We began with an 87-residue minibinder against a UBN2_2 domain-containing protein from Cephalotus follicularis.

Starting design: STPDEKFIAMLLEMAEKHGSKKQIENVKRLREAYNDPKYRYQAEILLPGLRMLYKELKEQGVDDPKEIINIIAFNIELFVKKIDAQN

Target, possibly a single domain of the protein: MIFYTVLSTFSDTTEDVSESQLLSDEDYCRDYLLNCLSDRLAETYSKFKTAKEIWDNLDAQFRKEEELSKSHIVDKFLDFKFRQDMEITPQVTDLENMRSKMNNENIGVTGIFLVGAIIYKLPAA

Modelled complex:
């Protein structure tokens, strides 16, 4: 990600340069990060004085959004109901896609669990 | 025959060769549900799920038919219990 690359480059530079040049590199890094953000995000984060402050707050916000996304996909999976007015194959595929998304988030939904969930969700005869 | 019918037939053959009497009975119960208008919809939902599980087991290198039938027939037993509870 650009943020990690910029910070890594800045860190390497600080080991080899004067304090005056380090302050200049910090301002450049801050401005570079703001220019990489969308206009809305740049406006929100321009209040922070250093690249590190911007990075730390972006990282915290990203982690918060990631946790909300995990909760959302789990809720969507738990609330899923089969509909008899729709074709079966697309609905089973939707559940497998939800499983795949949860596994990308390291929730660890096995194929055995998915079949058990299908059985739980079966409509009454 | 349909993919669902072919899959059930394959499971029954596997259960008869490698499974217990209970596992054989459970596969036969799934076949009965598939052919019963009352339970056909539920069986038609389950079967794609079981085919996906079977494919995943093969991709993971699970090749022992006894192990495969143990896993799949357990899920069929859960299904049988669920449809029996509706009575």
């Amino acid at each position: 990600m650009i943020f990690y690359t910029v910070l890594s480059t800045f860190s390497d530079t600080t080991e080899d340069v004067s304090e005056s040049q380090l302050l200049s590199d910090e301002d450049y890094c801050r401005d570079y990060l703001l220019n990489c953000l969308s206009d809305r995000l740049a406006e929100t984060y321009s209040k922070f004085k250093t690249a590190k402050e911007i990075w730390d707050n972006l990282d915290a916000q990203f982690r918060k959004e990631e946790e909300l996304s995990k909760s959302h996909i789990v809720d969507k999976f738990l609330d899923f109901k089969f509909r008899q007015d729709m074709e079966i194959t697309p609905q089973v595929t939707d559940l497998e896609n939800m499983r795949s998304k949860m596994n990308n988030e390291n929730i660890g939904v096995t194929g055995i669990f998915l079949v058990g969930a299908i059985i739980y969700k079966l409509p009454a005869a | 025959s349909t993919p669902d019918e072919k899959f059930i037939a394959m499971l029954l053959e596997m259960a008869e060769k490698h499974g217990s009497k209970k596992q054989i009975e459970n596969v036969k119960r799934l076949r009965e549900a598939y052919n019963d208008p009352k339970y056909r919809y539920q069986a038609e939902i389950l079967l794609p799920g079981l085919r996906m599980l079977y494919k995943e087991l093969k991709e993971q290198g699970v090749d022992d038919p006894k192990e495969i039938i143990n896993i799949i027939a357990f899920n069929i037993e859960l299904f049988v219990k669920k449809i029996d509870a509706q009575n």

The binder rested on its third and fourth helices. Helix 3 ran from the target's loops around Gln84 and Pro123, across Ile88 and Val92, to a salt bridge with Arg99. Helix 4 lay along a hydrophobic stripe formed by the target's Ile112, Val115, Ile119 and Leu122.

Nothing here was measured: the structures were predicted, and every verdict on binding was inferred from them. Each mutant was made from, and compared with, the best design so far, which we called the current lead.

## Mutant 1: E44L, G49W

The binder's Glu44 only grazed target Ile88, and Gly49 sat lightly against Val92, Val115 and Ile118. With both replaced, computed binding went down. Leu44 met Ile88 and Trp49 reached Leu95 and Leu114, but the binder's Lys82 lost its hydrogen bond to Ile119. The bulky indole may have wedged the surfaces apart.

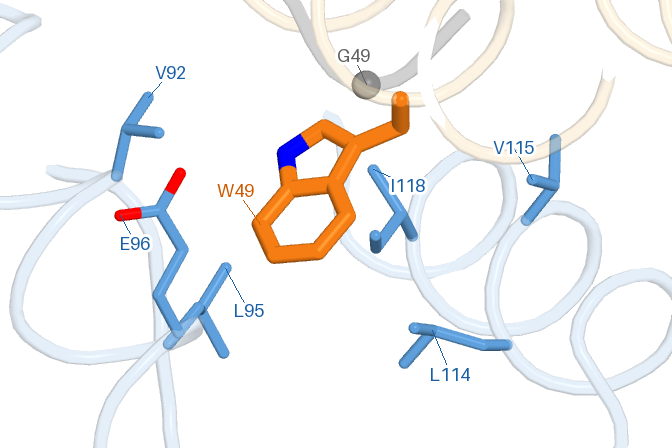
G49W beside target Val92, Leu95, Leu114 and Ile118, with the old residue gray, the new one orange and the target blue. In every panel, a dashed line is a polar contact in that particular model; the description keeps to bonds found in a majority of the models.

## Mutant 2: Y41M, Q86S

Binder Tyr41 hydrogen-bonded to the target backbone at Arg83, and Gln86 did so at Ala125. The mutant scored about level with the lead. Both bonds disappeared, though Met41 still touched Gln84 and Pro123, so neither bond seemed essential.

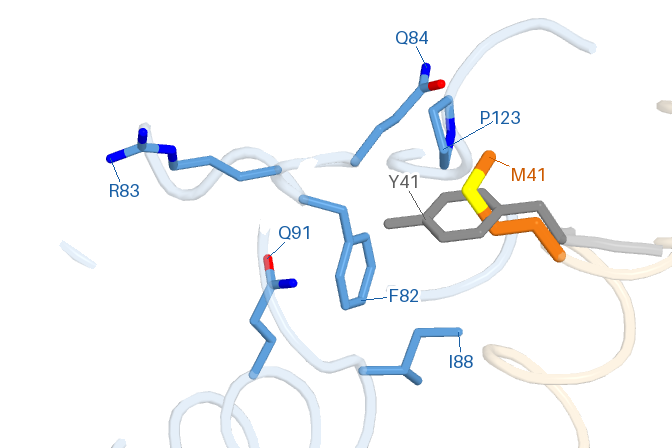
Y41M near target Arg83, Gln84, Ile88 and Pro123.

## Mutant 3: E44H, L53I

Here binder Glu44 changed along with Leu53, which covered the target's Gly111, Ile112 and Val115. The pair was inferior by the score. His44 stayed marginal and Ile53 kept the same partners, so the contacts offered no clear explanation.

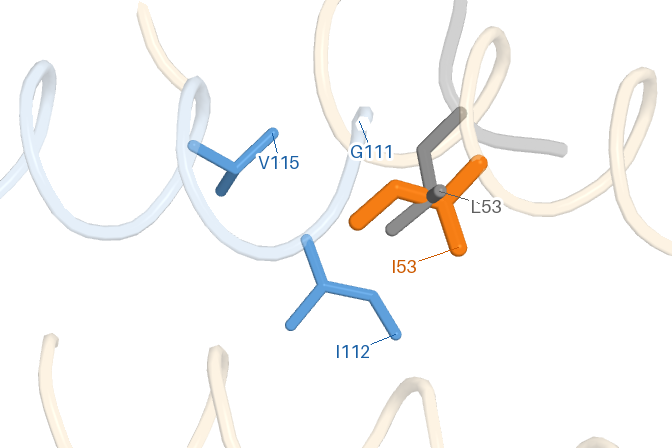
L53I against target Gly111, Ile112 and Val115.

## Mutant 4: Q42W, L46W

The binder's Gln42 hydrogen-bonded to the backbone of target Pro123, and Leu46 leaned on Ile119. Tryptophan at both positions was expected to reduce affinity sharply. The binder could no longer be placed reliably, leaving no contacts to read. Perhaps the rings were too large to fit.

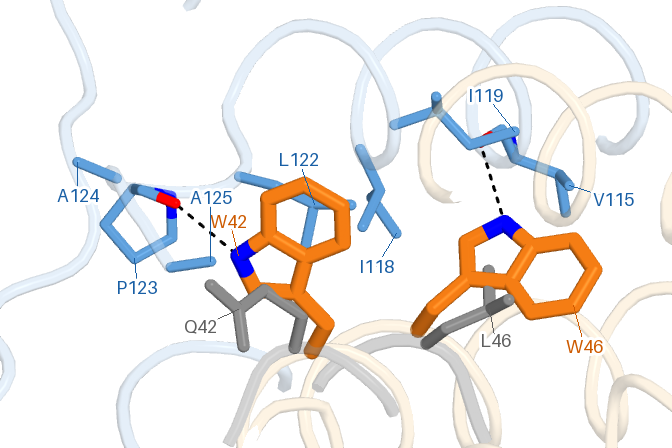
Q42W and L46W with target Ile119, Leu122, Pro123 and Ala125.

## Mutant 5: G49A, N75K

Next, the binder's lightly engaged Gly49 gained a methyl group, and Asn75, which touched target Val115, became lysine. Computed binding hardly moved. Ala49 made only glancing contact, while Lys75 hydrogen-bonded to the backbone of Ile112. The cost of pulling a charge out of water may have offset that bond.

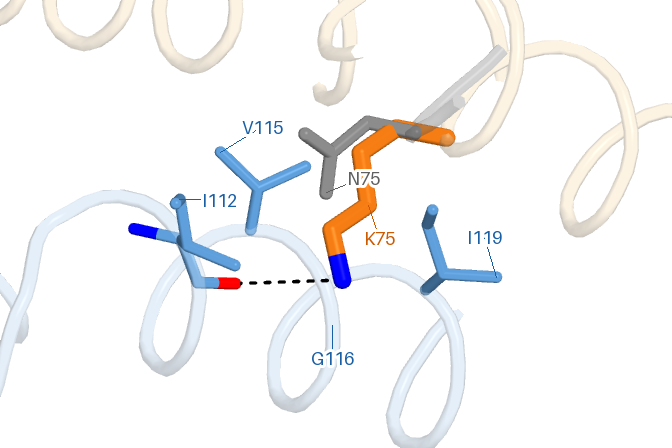
N75K beside target Ile112, Val115, Gly116 and Ile119.

## Mutant 6: Y41M, N75F

This mutant replaced binder Tyr41, at the target's Arg83 loop, and Asn75, over Val115. The result was roughly a tie. Phe75 spread across Ile112, Val115, Gly116 and Ile119, but the binder's Ile71 left Ile112 and Met41 lacked the backbone bond. Gains and losses plausibly cancelled.

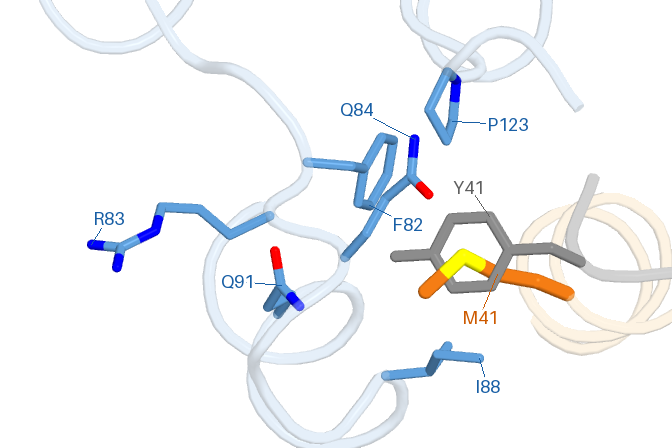
Y41M among target Phe82, Arg83, Gln84 and Ile88.

## Mutant 7: Y39F, E56S

Binder Tyr39 rested on target Ala125, and Glu56 made the salt bridge to Arg99. The mutant scored above the starting design and became the current lead, carrying both substitutions forward. Phe39 still met Ala125, while Ser56 scarcely reached Arg99. The contacts did not explain the gain, though the salt bridge was apparently dispensable.

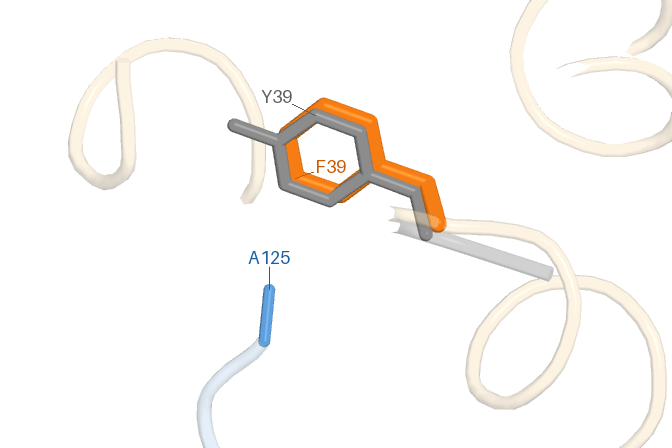
Y39F next to target Ala125.

## Mutant 8: Y41A, L53F, L78A, K82T

In the lead, Tyr41 held the target's Arg83 loop and Leu53 covered its Gly111 patch. Leu78 and Lys82 met Ile119, with the lysine also bonding to the backbone of Ile119 and Tyr120. Computed binding went down steeply. Phe53 kept its neighbours, but Ala41 and Ala78 nearly lost touch, and Thr82 made no backbone bonds. Shortening several side chains together probably removed too much support.

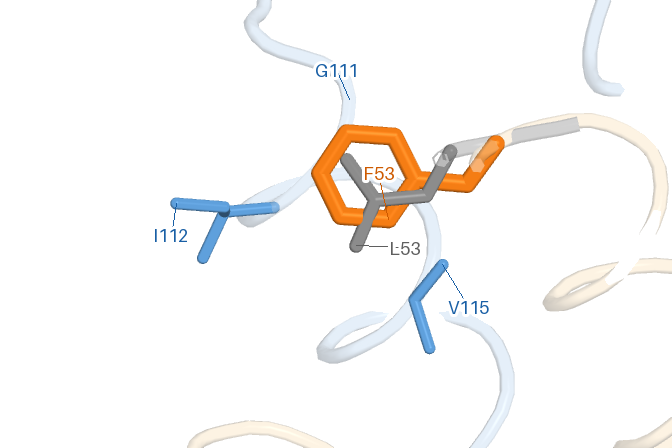
L53F over target Gly111, Ile112 and Val115.

## Mutant 9: Y41R, P48A

Besides bonding to target Arg83, binder Tyr41 lay against Gln84, Ile88 and Pro123, while Pro48 sat on Val92. This pair was superior by the score, and both substitutions joined the current lead. Arg41 hydrogen-bonded to the backbone of Arg83, Gln84 and Met86 and to the Gln84 side chain, and Ala48 stayed on Val92. Arginine suits a loop's exposed carbonyls, and alanine suits a helix better than proline, so either could have helped.

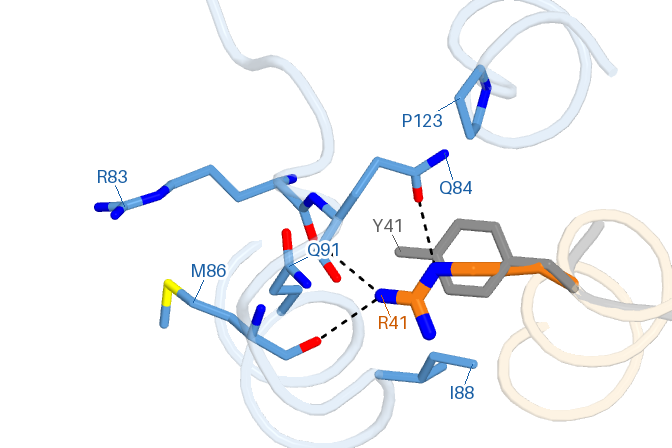
Y41R beside target Arg83, Gln84, Met86 and Ile88.

## Mutant 10: F39W, E44D, L50S, F79D

On the binder, Phe39 touched target Ala125, Glu44 now met Ile88, Leu50 brushed Val115, and Phe79 covered Ile119 and Leu122. The mutant scored far below the lead. No trustworthy arrangement of the complex emerged. Asp79 was a natural suspect, since it would put a charge against hydrophobic side chains, but it was not tested alone.

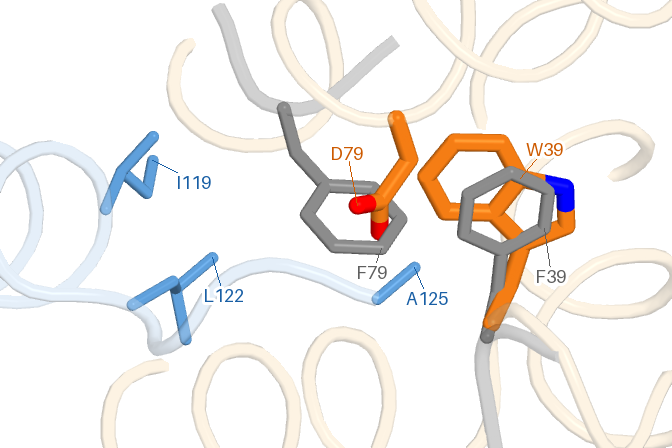
F79D and F39W laid onto the earlier design's pose, with target Ile119, Leu122 and Ala125.

## Mutant 11: R41M, Q60E

Binder Arg41 carried the hydrogen bonds to the target's Arg83 loop, whereas Gln60 had no lasting partner. Predicted affinity was essentially unchanged. Met41 kept only its contact with Gln84, and Glu60 remained unengaged. This suggested that the arginine's network mattered less than it appeared to, and that P48A may have contributed to the earlier gain.

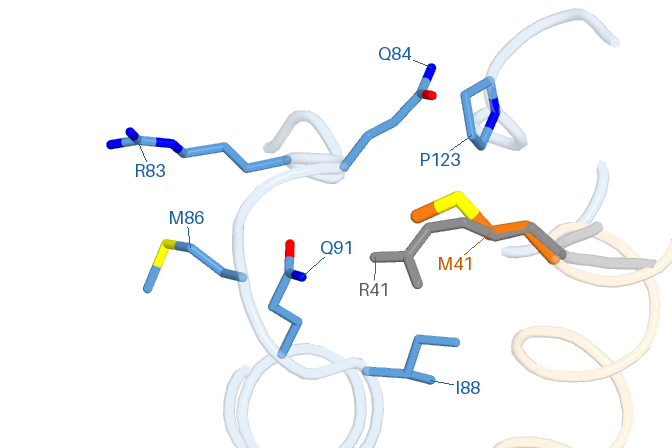
R41M near target Arg83, Gln84, Met86 and Ile88.

## Mutant 12: K38H, R41S, L46A, M52S

The binder's Lys38 touched target Ala125, Arg41 held the loop, Leu46 met Ile119, and Met52 spanned Val92, Thr93 and Glu96. Together, the substitutions were expected to reduce affinity. His38 kept its contact and Ser52 bonded to Glu96, but Ser41 released the loop and Ala46 left Ile119. Binder Gln42 and Lys82 also lost backbone bonds, to Pro123 and Ile119. Thinner packing was a likely cause.

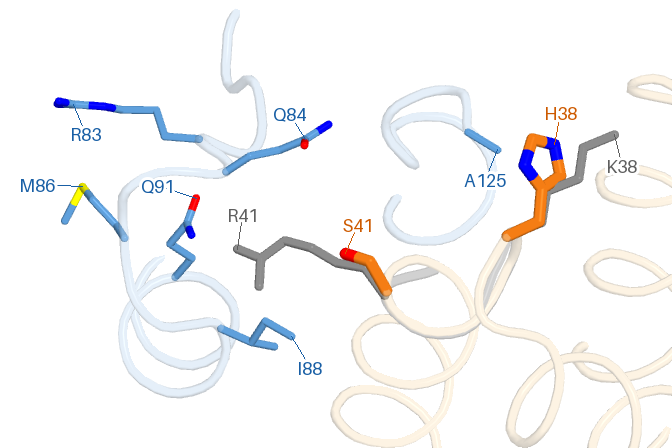
R41S and K38H with target Arg83, Gln84, Ile88 and Ala125.

## Mutant 13: F39H, M52L, S56E, N75L

Binder Phe39 lay on target Ala125, Met52 stretched from Val92 to Glu96, Ser56 skimmed Arg99, and Asn75 touched Val115. Computed binding went up, and all four substitutions passed into the current lead. Glu56 restored the salt bridge and Leu75 covered both Ile112 and Val115, while His39 and Leu52 made only faint contact. A leucine on the hydrophobic stripe made chemical sense, but the credit could not be divided.

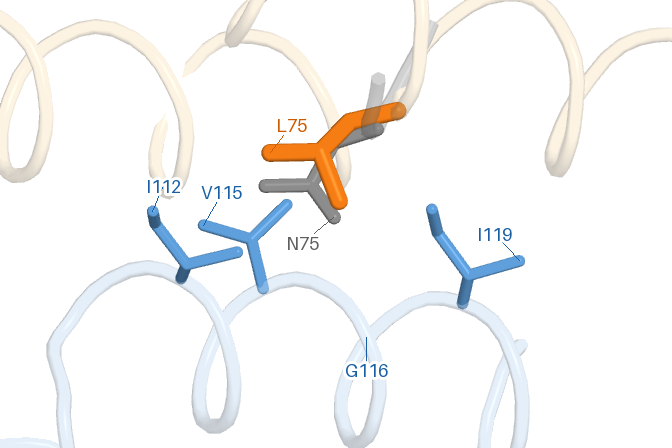
N75L against target Ile112, Val115, Gly116 and Ile119.

## Mutant 14: R41M, I45W, L50F, L75A

The binder's Ile45 nestled among target Phe82, Ile88, Leu122 and Pro123. Arg41 bonded to the adjoining loop, Leu50 grazed Val115, and Leu75 lay on the stripe. This mutant was far inferior by the score. Trp45 added Arg83 and Gln84 to its neighbours and Phe50 settled on Val115, but Met41 lost the hydrogen bonds and Ala75 hardly reached the stripe. Crowding at 45 and a gap at 75 may both have hurt.

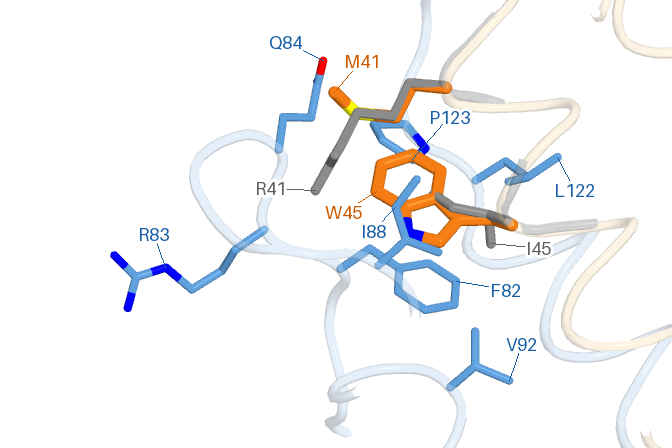
I45W and R41M near target Phe82, Gln84, Ile88 and Leu122, with the old binder laid onto the new pose.

## Mutant 15: G49I, L53F

Binder Gly49 still faced target Val92, Val115 and Ile118, and Leu53 covered the Gly111 patch. Enlarging both gave a mutant that scored below the lead. Phe53 kept the same partners and Ile49 packed broadly, but binder Ala48 left Val92, Leu75 left Ile112, and Glu56 came near the like-charged Glu96. As with tryptophan, bulk at 49 seemed to displace other contacts.

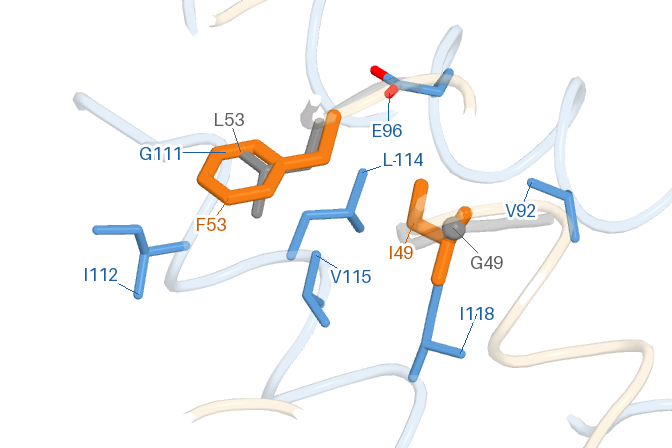
G49I and L53F among target Val92, Glu96, Ile112, Val115 and Ile118.

## Mutant 16: R41Y, L46Y

The binder's Arg41, on the target's Arg83 loop, and Leu46, on Ile119, both became tyrosine. Computed binding went down by a wide margin. Tyr41 resumed its original contacts. Tyr46 extended over Val115, Ile118 and Ile119, and binder Lys82 lost its backbone bonds. Because earlier leads had accommodated Tyr41, the larger ring at 46 was the likelier cause.

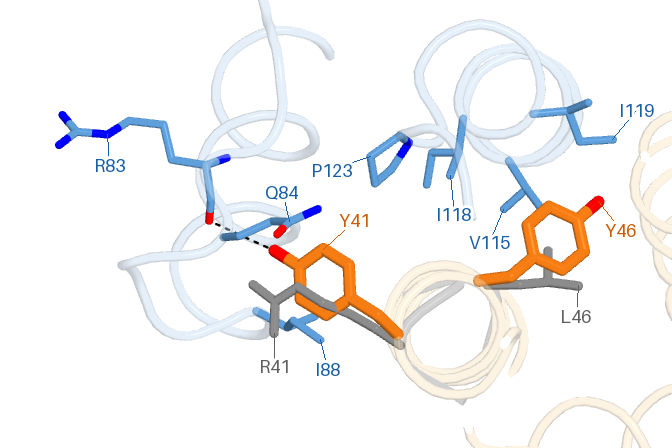
R41Y and L46Y with target Arg83, Gln84, Val115, Ile118 and Ile119.

## What the predictions favored

The best design was mutant 13, which scored far above the start and had a confidently predicted interface. Its net substitutions were Y39H, Y41R, P48A, M52L and N75L.

Final design: STPDEKFIAMLLEMAEKHGSKKQIENVKRLREAYNDPKHRRQAEILLAGLRLLYKELKEQGVDDPKEIINIIAFLIELFVKKIDAQN

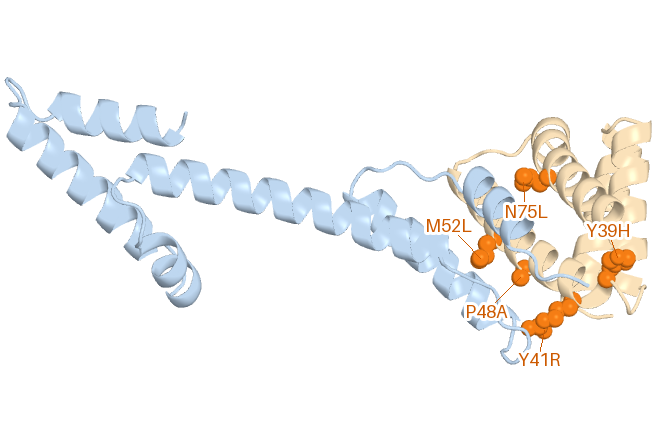
The final complex, with the target pale blue, the binder pale orange and side chains that differ from the start as orange spheres.

So what did this target want? The predictions favored medium-sized aliphatic side chains on its hydrophobic surface: binder Ile45 between Phe82 and Leu122, Leu46 on Ile119, and Leu53, Ile71 and Leu75 around Ile112, with the aromatic Phe79 covering Ile119 and Leu122. They favored small residues at binder positions 48 and 49. Around that core, the binder's Arg41, Gln42 and Lys82 hydrogen-bonded to the target backbone, although methionine served about as well at 41. The salt bridge from Glu56 appeared optional.

The changes to avoid, all inferred from combined substitutions, were large rings at binder positions 42, 45 and 46, bulk at 49, replacement of Leu53, a charge at 79, and trimming several interface side chains at once. Extra contacts at one position often came at the expense of others, and the predictions favored keeping both helices seated together.